User: The target is a toxin from Actinomycetota, or possibly one domain of it: MEIHSSAGRQGVSTAEMLHAFDHSVLGDDLGEVPDRWLVIGPDWAANLLEIIVLITSTGEQMIIHAMRLRATHRILLDS

The starting binder is an antibody Fv: VH: EVQLVESGGGLVQPGGSLRLSCAASGFTRSAYYAHWVRQAPGKGLEWVAYILNLLGRTSYADSVKGRFTISADTSKNTAYLQMNSLRAEDTAVYYCARGNFPVSPHSAFAYWGQGTLVTVSS VL: DIQMTQSPSSLSASVGDRVTITCRASQSVRRRLAWYQQKPGKAPKLLIYSASTLQSGVPSRFSGSGSGTDFTLTISSLQPEDFATYYCQQHRDDPFTFGQGTKVEIK

Predicted complex (target, then binder):
């Protein structure tokens, strides 16, 4: 898993990003161009993080953004 | 090494019931979408259902809604397909599958089991 | 539901030929289009996902193109092991529908 240098702009550490990705509970398709996926997973204190994963044309995965789960995406857990 | 293994196929009469199992090994994620896909003899592929194991989110093809129920037991790393009110047109090889981005139902199916045959016949 | 239509239903080609299979969706699937290879008695094998992304371990002679409703799988130089049936699948929305398949025979 690659991590883009800007992914930590919201104060989430790379260790927190990797933990949340590895323990993710939900993902969703964010759309085309570029190929992007939303991933929701916990940090070590069970706070939910939202992570954006870019998938390259060769299938490589890169975390490009991470932050505390926003209310607009919390509804994805309610089904 | 990741592996999916289906079981529970067999011969059943119309109107009968059967439960399929999909045992997973070598996967490290606690949350995933498990899918069932079927293929009637000599025919193409048909997606049947999915479940997100931890949250219980499900979806079904119209052809099986109300008759089939997908479930998961995370402690056993196993997904199930309960098939009720079976019809001749349900005769197929049933595969379980997982995507290459397993926490999304929209990823392509990188992992497949070997399949288990269900025959619905009088 | 999104209908997927493949063309042709079958074809015969010689080793070394360039083979092209098309897939058309009844509505846009953006780039969420996969290609699978299936040999008799085996489970499908993922070749291409997200229209053009090659799955790990798949030979580079396989390529995919397209977006929206029209997609193409290309085998640049057909090999004897490429005898199989090929399926497209949209992976944008459930139900995740497949094309009817294209049987490739090698002469």
């Amino acid at each position: 898993m690659e991590i883009h240098s800007s992914a930590g702009r919201q104060g989430v550490s790379t260790a927190e990003m990797l933990h949340a990705f590895d323990h993710s509970v939900l993902g969703d398709d964010l759309g085309e161009v570029p190929d992007r996926w939303l991933v929701i997973g916990p940090d070590w204190a069970a706070n939910l993080l939202e992570i954006i994963v870019l998938i390259t044309s060769t299938g490589e995965q890169m975390i490009i953004h991470a932050m505390r789960l926003r209310a607009t995406h919390r509804i994805l857990l309610d089904s | 090494e990741v592996q999916l293994v289906e079981s529970g196929g067999g011969l059943v009469q119309p109107g009968g019931s059967l439960r399929l199992s999909c045992a997973a090994s070598g996967f490290t994620r606690s949350a995933y979408y498990a899918h069932w896909v079927r293929q009637a003899p000599g025919k193409g592929l048909e997606w049947v259902a999915y479940i997100l194991n931890l949250l219980g989110r499900t979806s079904y093809a119209d052809s099986v809604k109300g008759r089939f129920t997908i479930s998961a037991d995370t402690s056993k790393n196993t997904a199930y397909l309960q098939m009720n009110s079976l019809r001749a047109e349900d005769t197929a090889v049933y595969y379980c599958a997982r995507g290459n981005f397993p926490v999304s139902p929209h990823s392509a199916f990188a992992y497949w089991g070997q399949g288990t045959l269900v025959t619905v016949s009088s | 539901d999104i209908q997927m239509t493949q063309s042709p239903s079958s074809l015969s080609a010689s080793v070394g030929d360039r083979v092209t299979i098309t897939c058309r969706a009844s509505q846009s699937v953006r780039r969420r289009l996969a290609w699978y290879q299936q040999k008799p008695g085996k489970a499908p094998k993922l070749l291409i996902y997200s229209a053009s992304t090659l799955q790990s371990g798949v030979p580079s002679r396989f390529s995919g193109s397209g977006s929206g409703t029209d997609f193409t799988l290309t085998i640049s130089s057909l090999q004897p092991e490429d005898f199989a049936t090929y399926y497209c699948q949209q992976h944008r929305d459930d139900p995740f529908t497949f094309g009817q398949g294209t049987k490739v025979e090698i002469k």

Where do they meet?

Model: Numbering is sequential along each chain; HC and LC mark the antibody's heavy and light chains, and unprefixed residues are the target's. HC CDR3 covers a hydrophobic patch of F21, W37, V39 and V53, and pairs with the backbone of strand residue G27. LC CDR1 arginines face the acidic D29, E32 and D35, while HC CDR2 reaches helical L76 and L77. All structures and binding effects here are computational estimates, untested by experiment.

User: The first mutant combines HC R29I, HC S104T and LC R32H. HC R29 hydrogen-bonds to F21's backbone and S24, HC S104 touches W37, and LC R32 forms salt bridges with D29 and D35. How does affinity change?

Model: It probably falls, and no reliable pose emerges. Shorter, mostly neutral histidine may fail to bridge both aspartates, though any of the mutations could contribute.

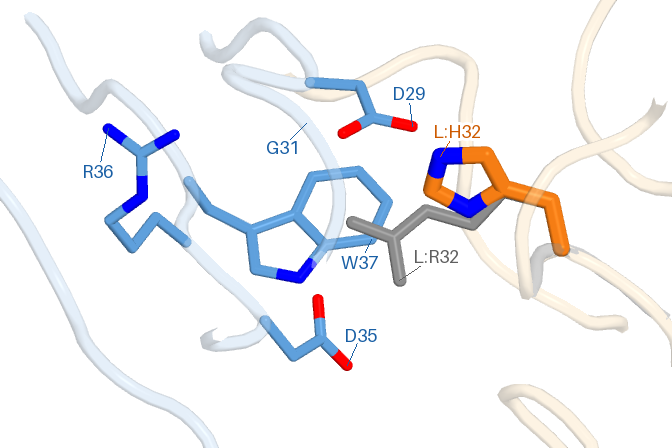
LC R32H overlaid on the earlier pose near D29, D35 and W37, with the old side chain gray, the new orange and target residues blue. Only one of the repeated predictions is pictured each time, with dashes for its possible hydrogen bonds; the description keeps to bonds found in a majority of the models.

User: LC R30 pairs with D29, and LC S50 hydrogen-bonds to D35. Could LC R30L with LC S50Y weaken the interaction?

Model: Yes, it likely does. The pose is uncertain, but leucine puts a greasy group beside acids, and tyrosine may crowd D35.

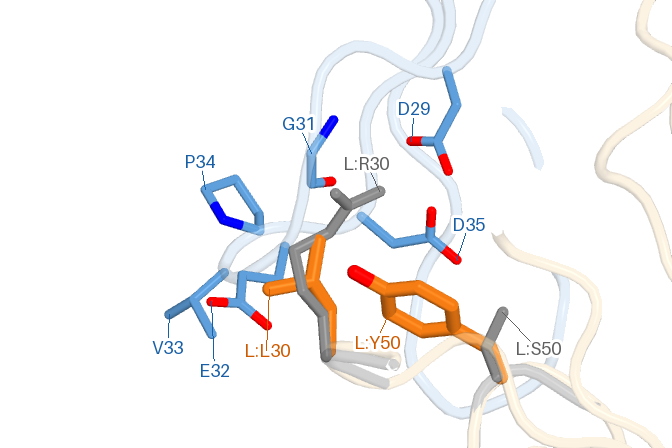
LC S50Y and LC R30L overlaid on the earlier pose near D29, E32 and D35.

User: HC V103 touches S24, L26 and G27, sharing a backbone hydrogen bond with G27. Is HC V103L, with LC R30L again, an improvement or a regression?

Model: A predicted regression, with no dependable pose. Both LC R30L mutants fall behind, which casts suspicion on that leucine without isolating it.

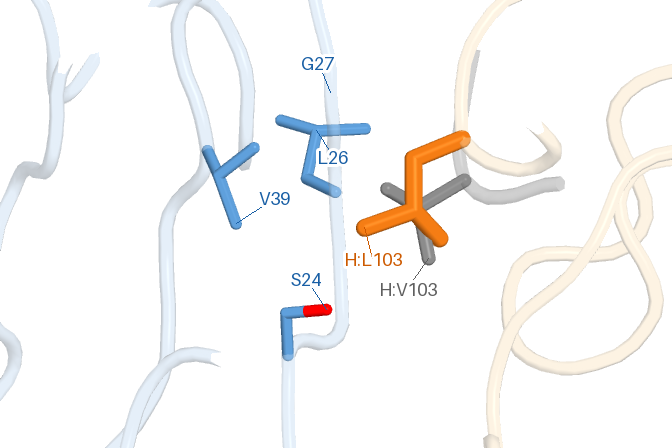
HC V103L beside S24, L26 and G27.

User: HC S107 only grazes W37. Does HC S107A reduce affinity when HC R29M and LC R30F also replace the arginines facing F21 and D29?

Model: Yes, the model suggests so, and it cannot place the antibody firmly. Two hydrophobic replacements beside polar groups may be unfavorable.

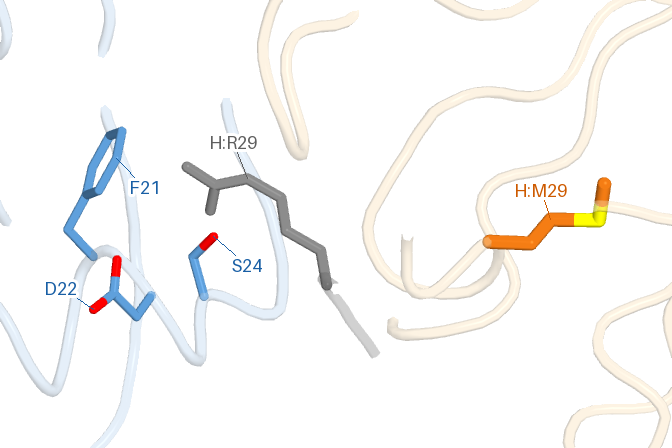
HC R29M overlaid on the earlier pose near F21, D22 and S24.

User: HC L54 rests on V25, HC R57 hydrogen-bonds to L76's backbone, and framework LC Y49 brushes I55 and G59. How does HC L54R with HC R57E and LC Y49D stack up?

Model: Behind the working design in the prediction, without a trustworthy pose. Glutamate cannot donate arginine's hydrogen bond, and extra acids may suit this acidic target poorly.

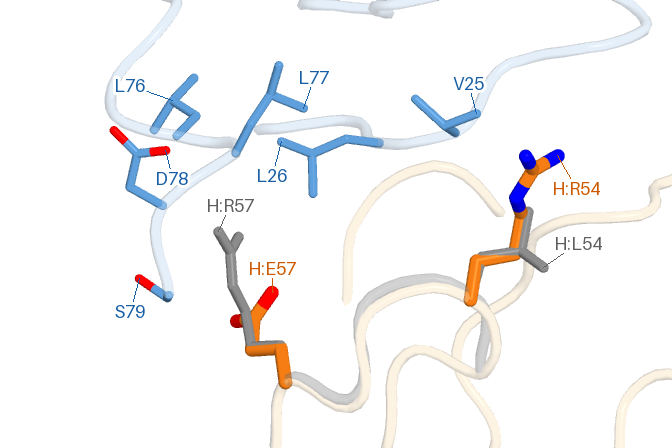
HC R57E and HC L54R overlaid on the earlier pose near V25, L76 and D78.

User: Would HC R29G with LC S50N help or hurt? They replace the residues bonding to F21 and S24, and to D35.

Model: Neither, by the estimate, so the working design stays. Asparagine keeps the D35 hydrogen bond, glycine just skims D22, and LC T53 loses its packing against S57. HC R29's bonds therefore look dispensable.

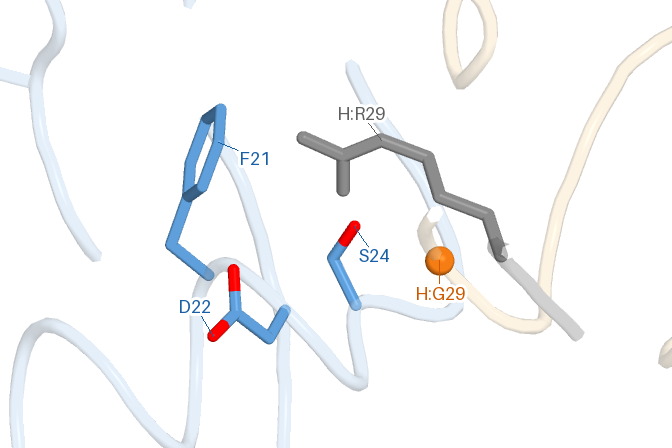
HC R29G near F21, D22 and S24.

User: HC R29F replaces that same arginine, and LC H91Q changes a CDR3 residue with no steady target contact. What happens to affinity?

Model: It probably drops, and the pose is unresolved. Every mutant with a sizable hydrophobic residue at HC 29 trails, unlike the glycine one, hinting that such groups are worse than no side chain.

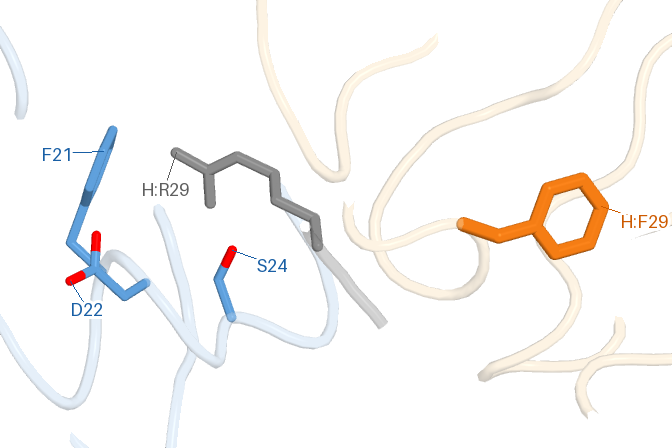
HC R29F overlaid on the earlier pose near F21, D22 and S24.

User: LC T53, in CDR2, hydrogen-bonds to S57's backbone and touches S57 and T58. Could LC T53I, together with LC H91Q, weaken the interaction?

Model: Unlikely; it should strengthen it, and both mutations enter the working design. Isoleucine lies against S57 without the hydrogen bond, and LC Q91 has no steady contact. Nonpolar packing may suit this loop, but the contacts don't explain the gain.

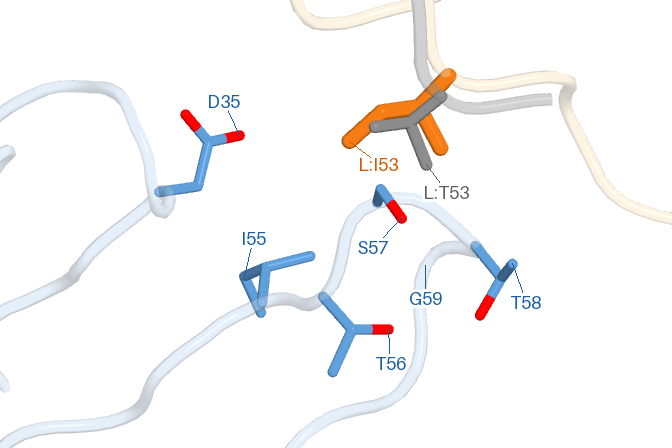
LC T53I beside S57, T58 and G59.

User: HC A31 and HC L54 both touch V25, while LC D93 has no lasting contact. Is HC A31S with HC L54R and LC D93S an improvement or a regression?

Model: Neither; it is predicted to perform on par and is not kept. Serine adds a hydrogen bond to V25's backbone, arginine maintains the V25 packing, and LC S93 makes no steady contact. HC L54R thus seems tolerable, pointing to its companions in the earlier setback.

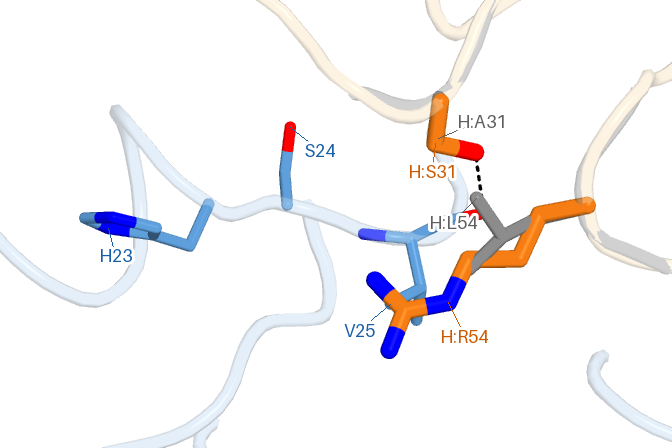
HC A31S and HC L54R near H23, S24 and V25.

User: HC V103 holds L26 and G27, and LC I53 touches S57. Does HC V103P with LC I53Y reduce affinity?

Model: Yes, it is expected to, and no convincing pose appears. Proline lacks the amide hydrogen used in backbone pairing, which could disrupt the G27 link; tyrosine's bulk may also matter.

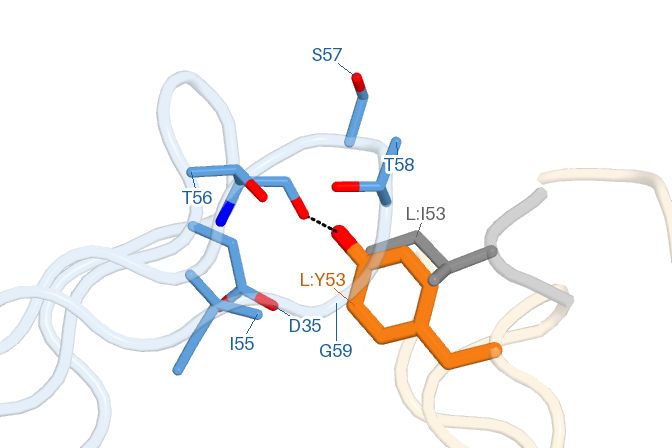
LC I53Y near S57, T58 and G59.

User: How does HC V103Y with LC S50R compare, changing the residues that bond to G27 and D35?

Model: It is predicted to trail, despite new contacts. Tyrosine keeps the G27 bond, reaches F21, W37 and V39, and hydrogen-bonds to Q61; arginine touches W37 and pairs with D35. However, HC F101 gives up F21 and V39 for I55, and HC R57 loses a bond to D78's backbone. The tyrosine may displace an already well-placed ring.

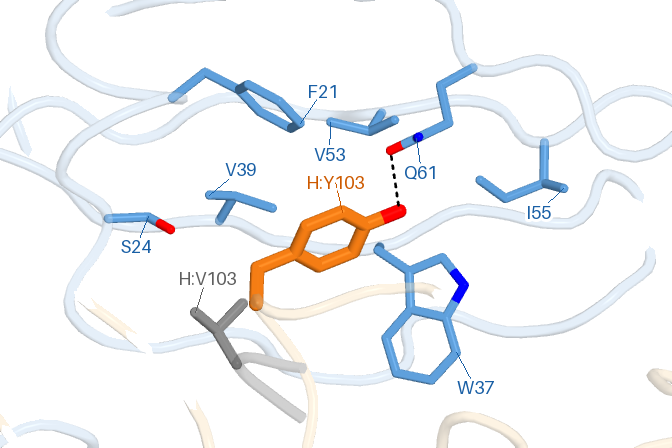
HC V103Y among F21, W37, V39 and Q61.

User: HC L54 touches V25, and LC R32 lies against W37 while bridging D29 and D35. Would HC L54I with LC R32G help or hurt?

Model: Hurt badly, according to the model, which finds no secure pose. Glycine removes both salt bridges and the tryptophan packing. That seems likelier to matter than the mild isoleucine swap, and fits the LC R32H result.

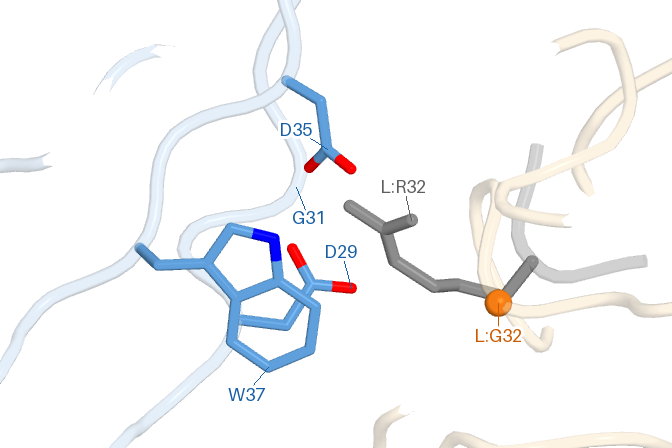
LC R32G near D29, D35 and W37.

User: HC H106 touches D29 and W37. How does HC H106K change affinity when HC V103Q also replaces the valine at L26 and G27?

Model: It probably leaves it unchanged, so neither is kept. Glutamine retains the G27 backbone bond but loses the packing, while lysine touches W37 and forms a salt bridge with D28. LC I53 gains G59, and HC R29 loses its F21 packing. Gains and losses may cancel.

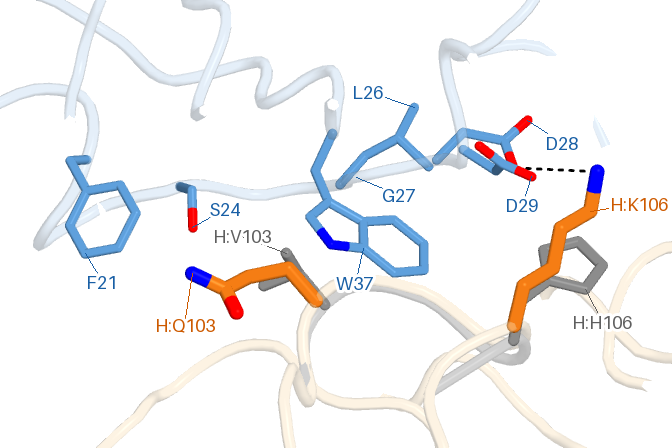
HC V103Q and HC H106K near G27, D28 and W37.

User: HC A31 sits on V25, HC S107 now touches W37, and LC D93 has no steady partner. Could HC A31S, HC S107I and LC D93S weaken the interaction?

Model: Unlikely; they should strengthen it, and all join the working design. HC S31 and HC S30 form hydrogen bonds along D22 to S24, although HC L54 leaves V25 and HC R57 loses its bonds. LC S93 still lacks contacts. Isoleucine may cover W37 better than serine, though the earlier level mutant sharing both serines also carried HC L54R, so credit is uncertain.

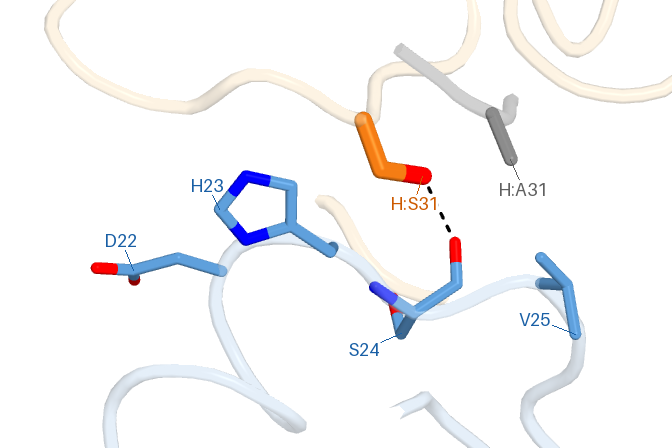
HC A31S beside D22, H23, S24 and V25.

User: HC N100's backbone hydrogen-bonds to Q61, and LC R30 pairs with D29. Is HC N100D with LC R30P an improvement or a regression?

Model: A large predicted improvement, and both are carried forward. Aspartate has no steady contact, and proline scarcely meets E32. HC S31 returns to V25, HC L55 gains L77, and HC S30 releases D22 and H23. These contacts don't explain so large a gain. Proline may stiffen its loop as leucine and phenylalanine cannot, and the LC R30 salt bridge appears unnecessary.

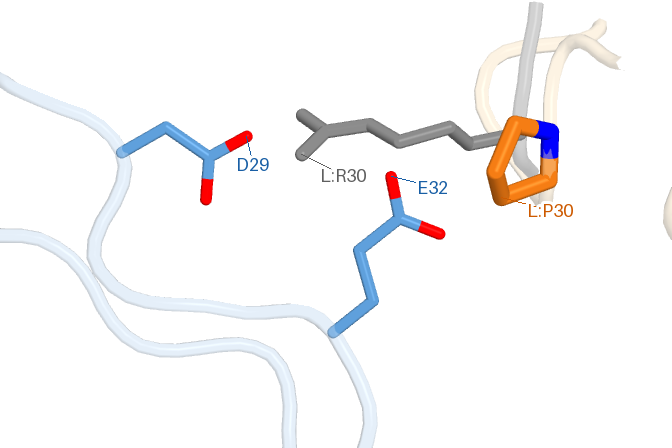
LC R30P near D29 and E32.

User: HC R57 now bonds to the backbones of L76 and D78, while HC V103 touches V25 and L26 and pairs with G27. Does HC R57V with HC V103R reduce affinity?

Model: Yes, sharply in the prediction, leaving the pose in doubt. Valine cannot make arginine's hydrogen bonds, and a long, charged residue at HC 103 may fit poorly beside the hydrophobic patch.

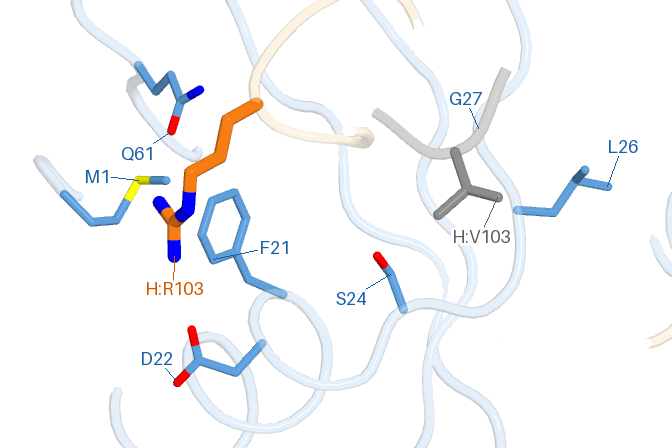
HC V103R overlaid on the earlier pose near F21, L26 and G27.

User: HC S31 hydrogen-bonds to V25's backbone, and HC S104 touches W37. How does HC S31A with HC S104N stack up?

Model: Far behind, as modeled. Alanine keeps the V25 packing without the bond, and asparagine leaves W37 to bond with D28's backbone. LC P30 gains E32, but HC R29 loses its hydrogen bonds. Since alanine served in earlier designs, a shift of CDR3 may contribute, though the mutations aren't separated.

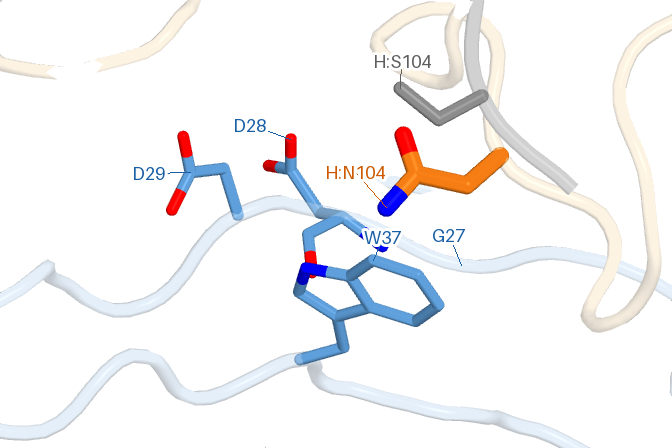
HC S104N near G27, D28 and W37.

User: Which design comes out best?

Model: The one carrying HC A31S, N100D and S107I with LC R30P, T53I, H91Q and D93S: VH: EVQLVESGGGLVQPGGSLRLSCAASGFTRSSYYAHWVRQAPGKGLEWVAYILNLLGRTSYADSVKGRFTISADTSKNTAYLQMNSLRAEDTAVYYCARGDFPVSPHIAFAYWGQGTLVTVSS VL: DIQMTQSPSSLSASVGDRVTITCRASQSVPRRLAWYQQKPGKAPKLLIYSASILQSGVPSRFSGSGSGTDFTLTISSLQPEDFATYYCQQQRSDPFTFGQGTKVEIK

It is predicted to bind far better than the start, with a confidently modeled interface.

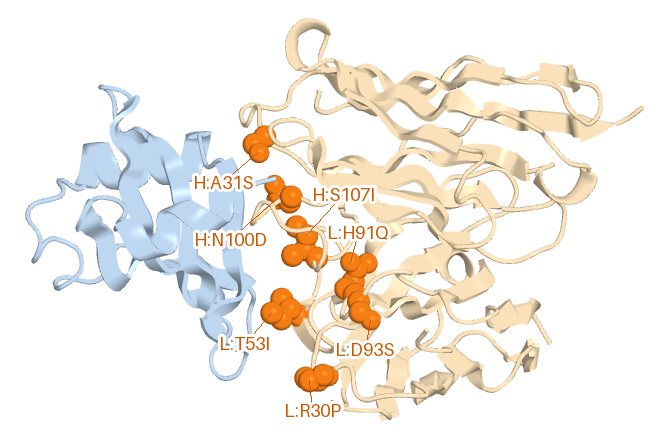
The final complex, with the target pale blue, the binder pale orange and side chains that differ from the start as orange spheres.

User: What does this target want from a binder?

Model: The predictions favor an aromatic HC F101 against F21, V39 and V53, with HC P102, HC S104 and HC I107 around W37. Compact HC V103 suits backbone pairing with G27, although glutamine appears tolerable. Arginine at LC 32 serves D29, E32 and D35, and arginine at HC 57 bonds to the L76 and D78 backbones. The edges favor serine at HC 31, proline at LC 30 and isoleucine at LC 53.

The predictions discourage removing those two arginines, enlarging HC S104, or placing sizable hydrophobic residues at HC 29 or LC 30, bulky ones at LC 50, or leucine, proline, tyrosine or arginine at HC 103. Every mutant combines mutations, so these preferences remain inferences.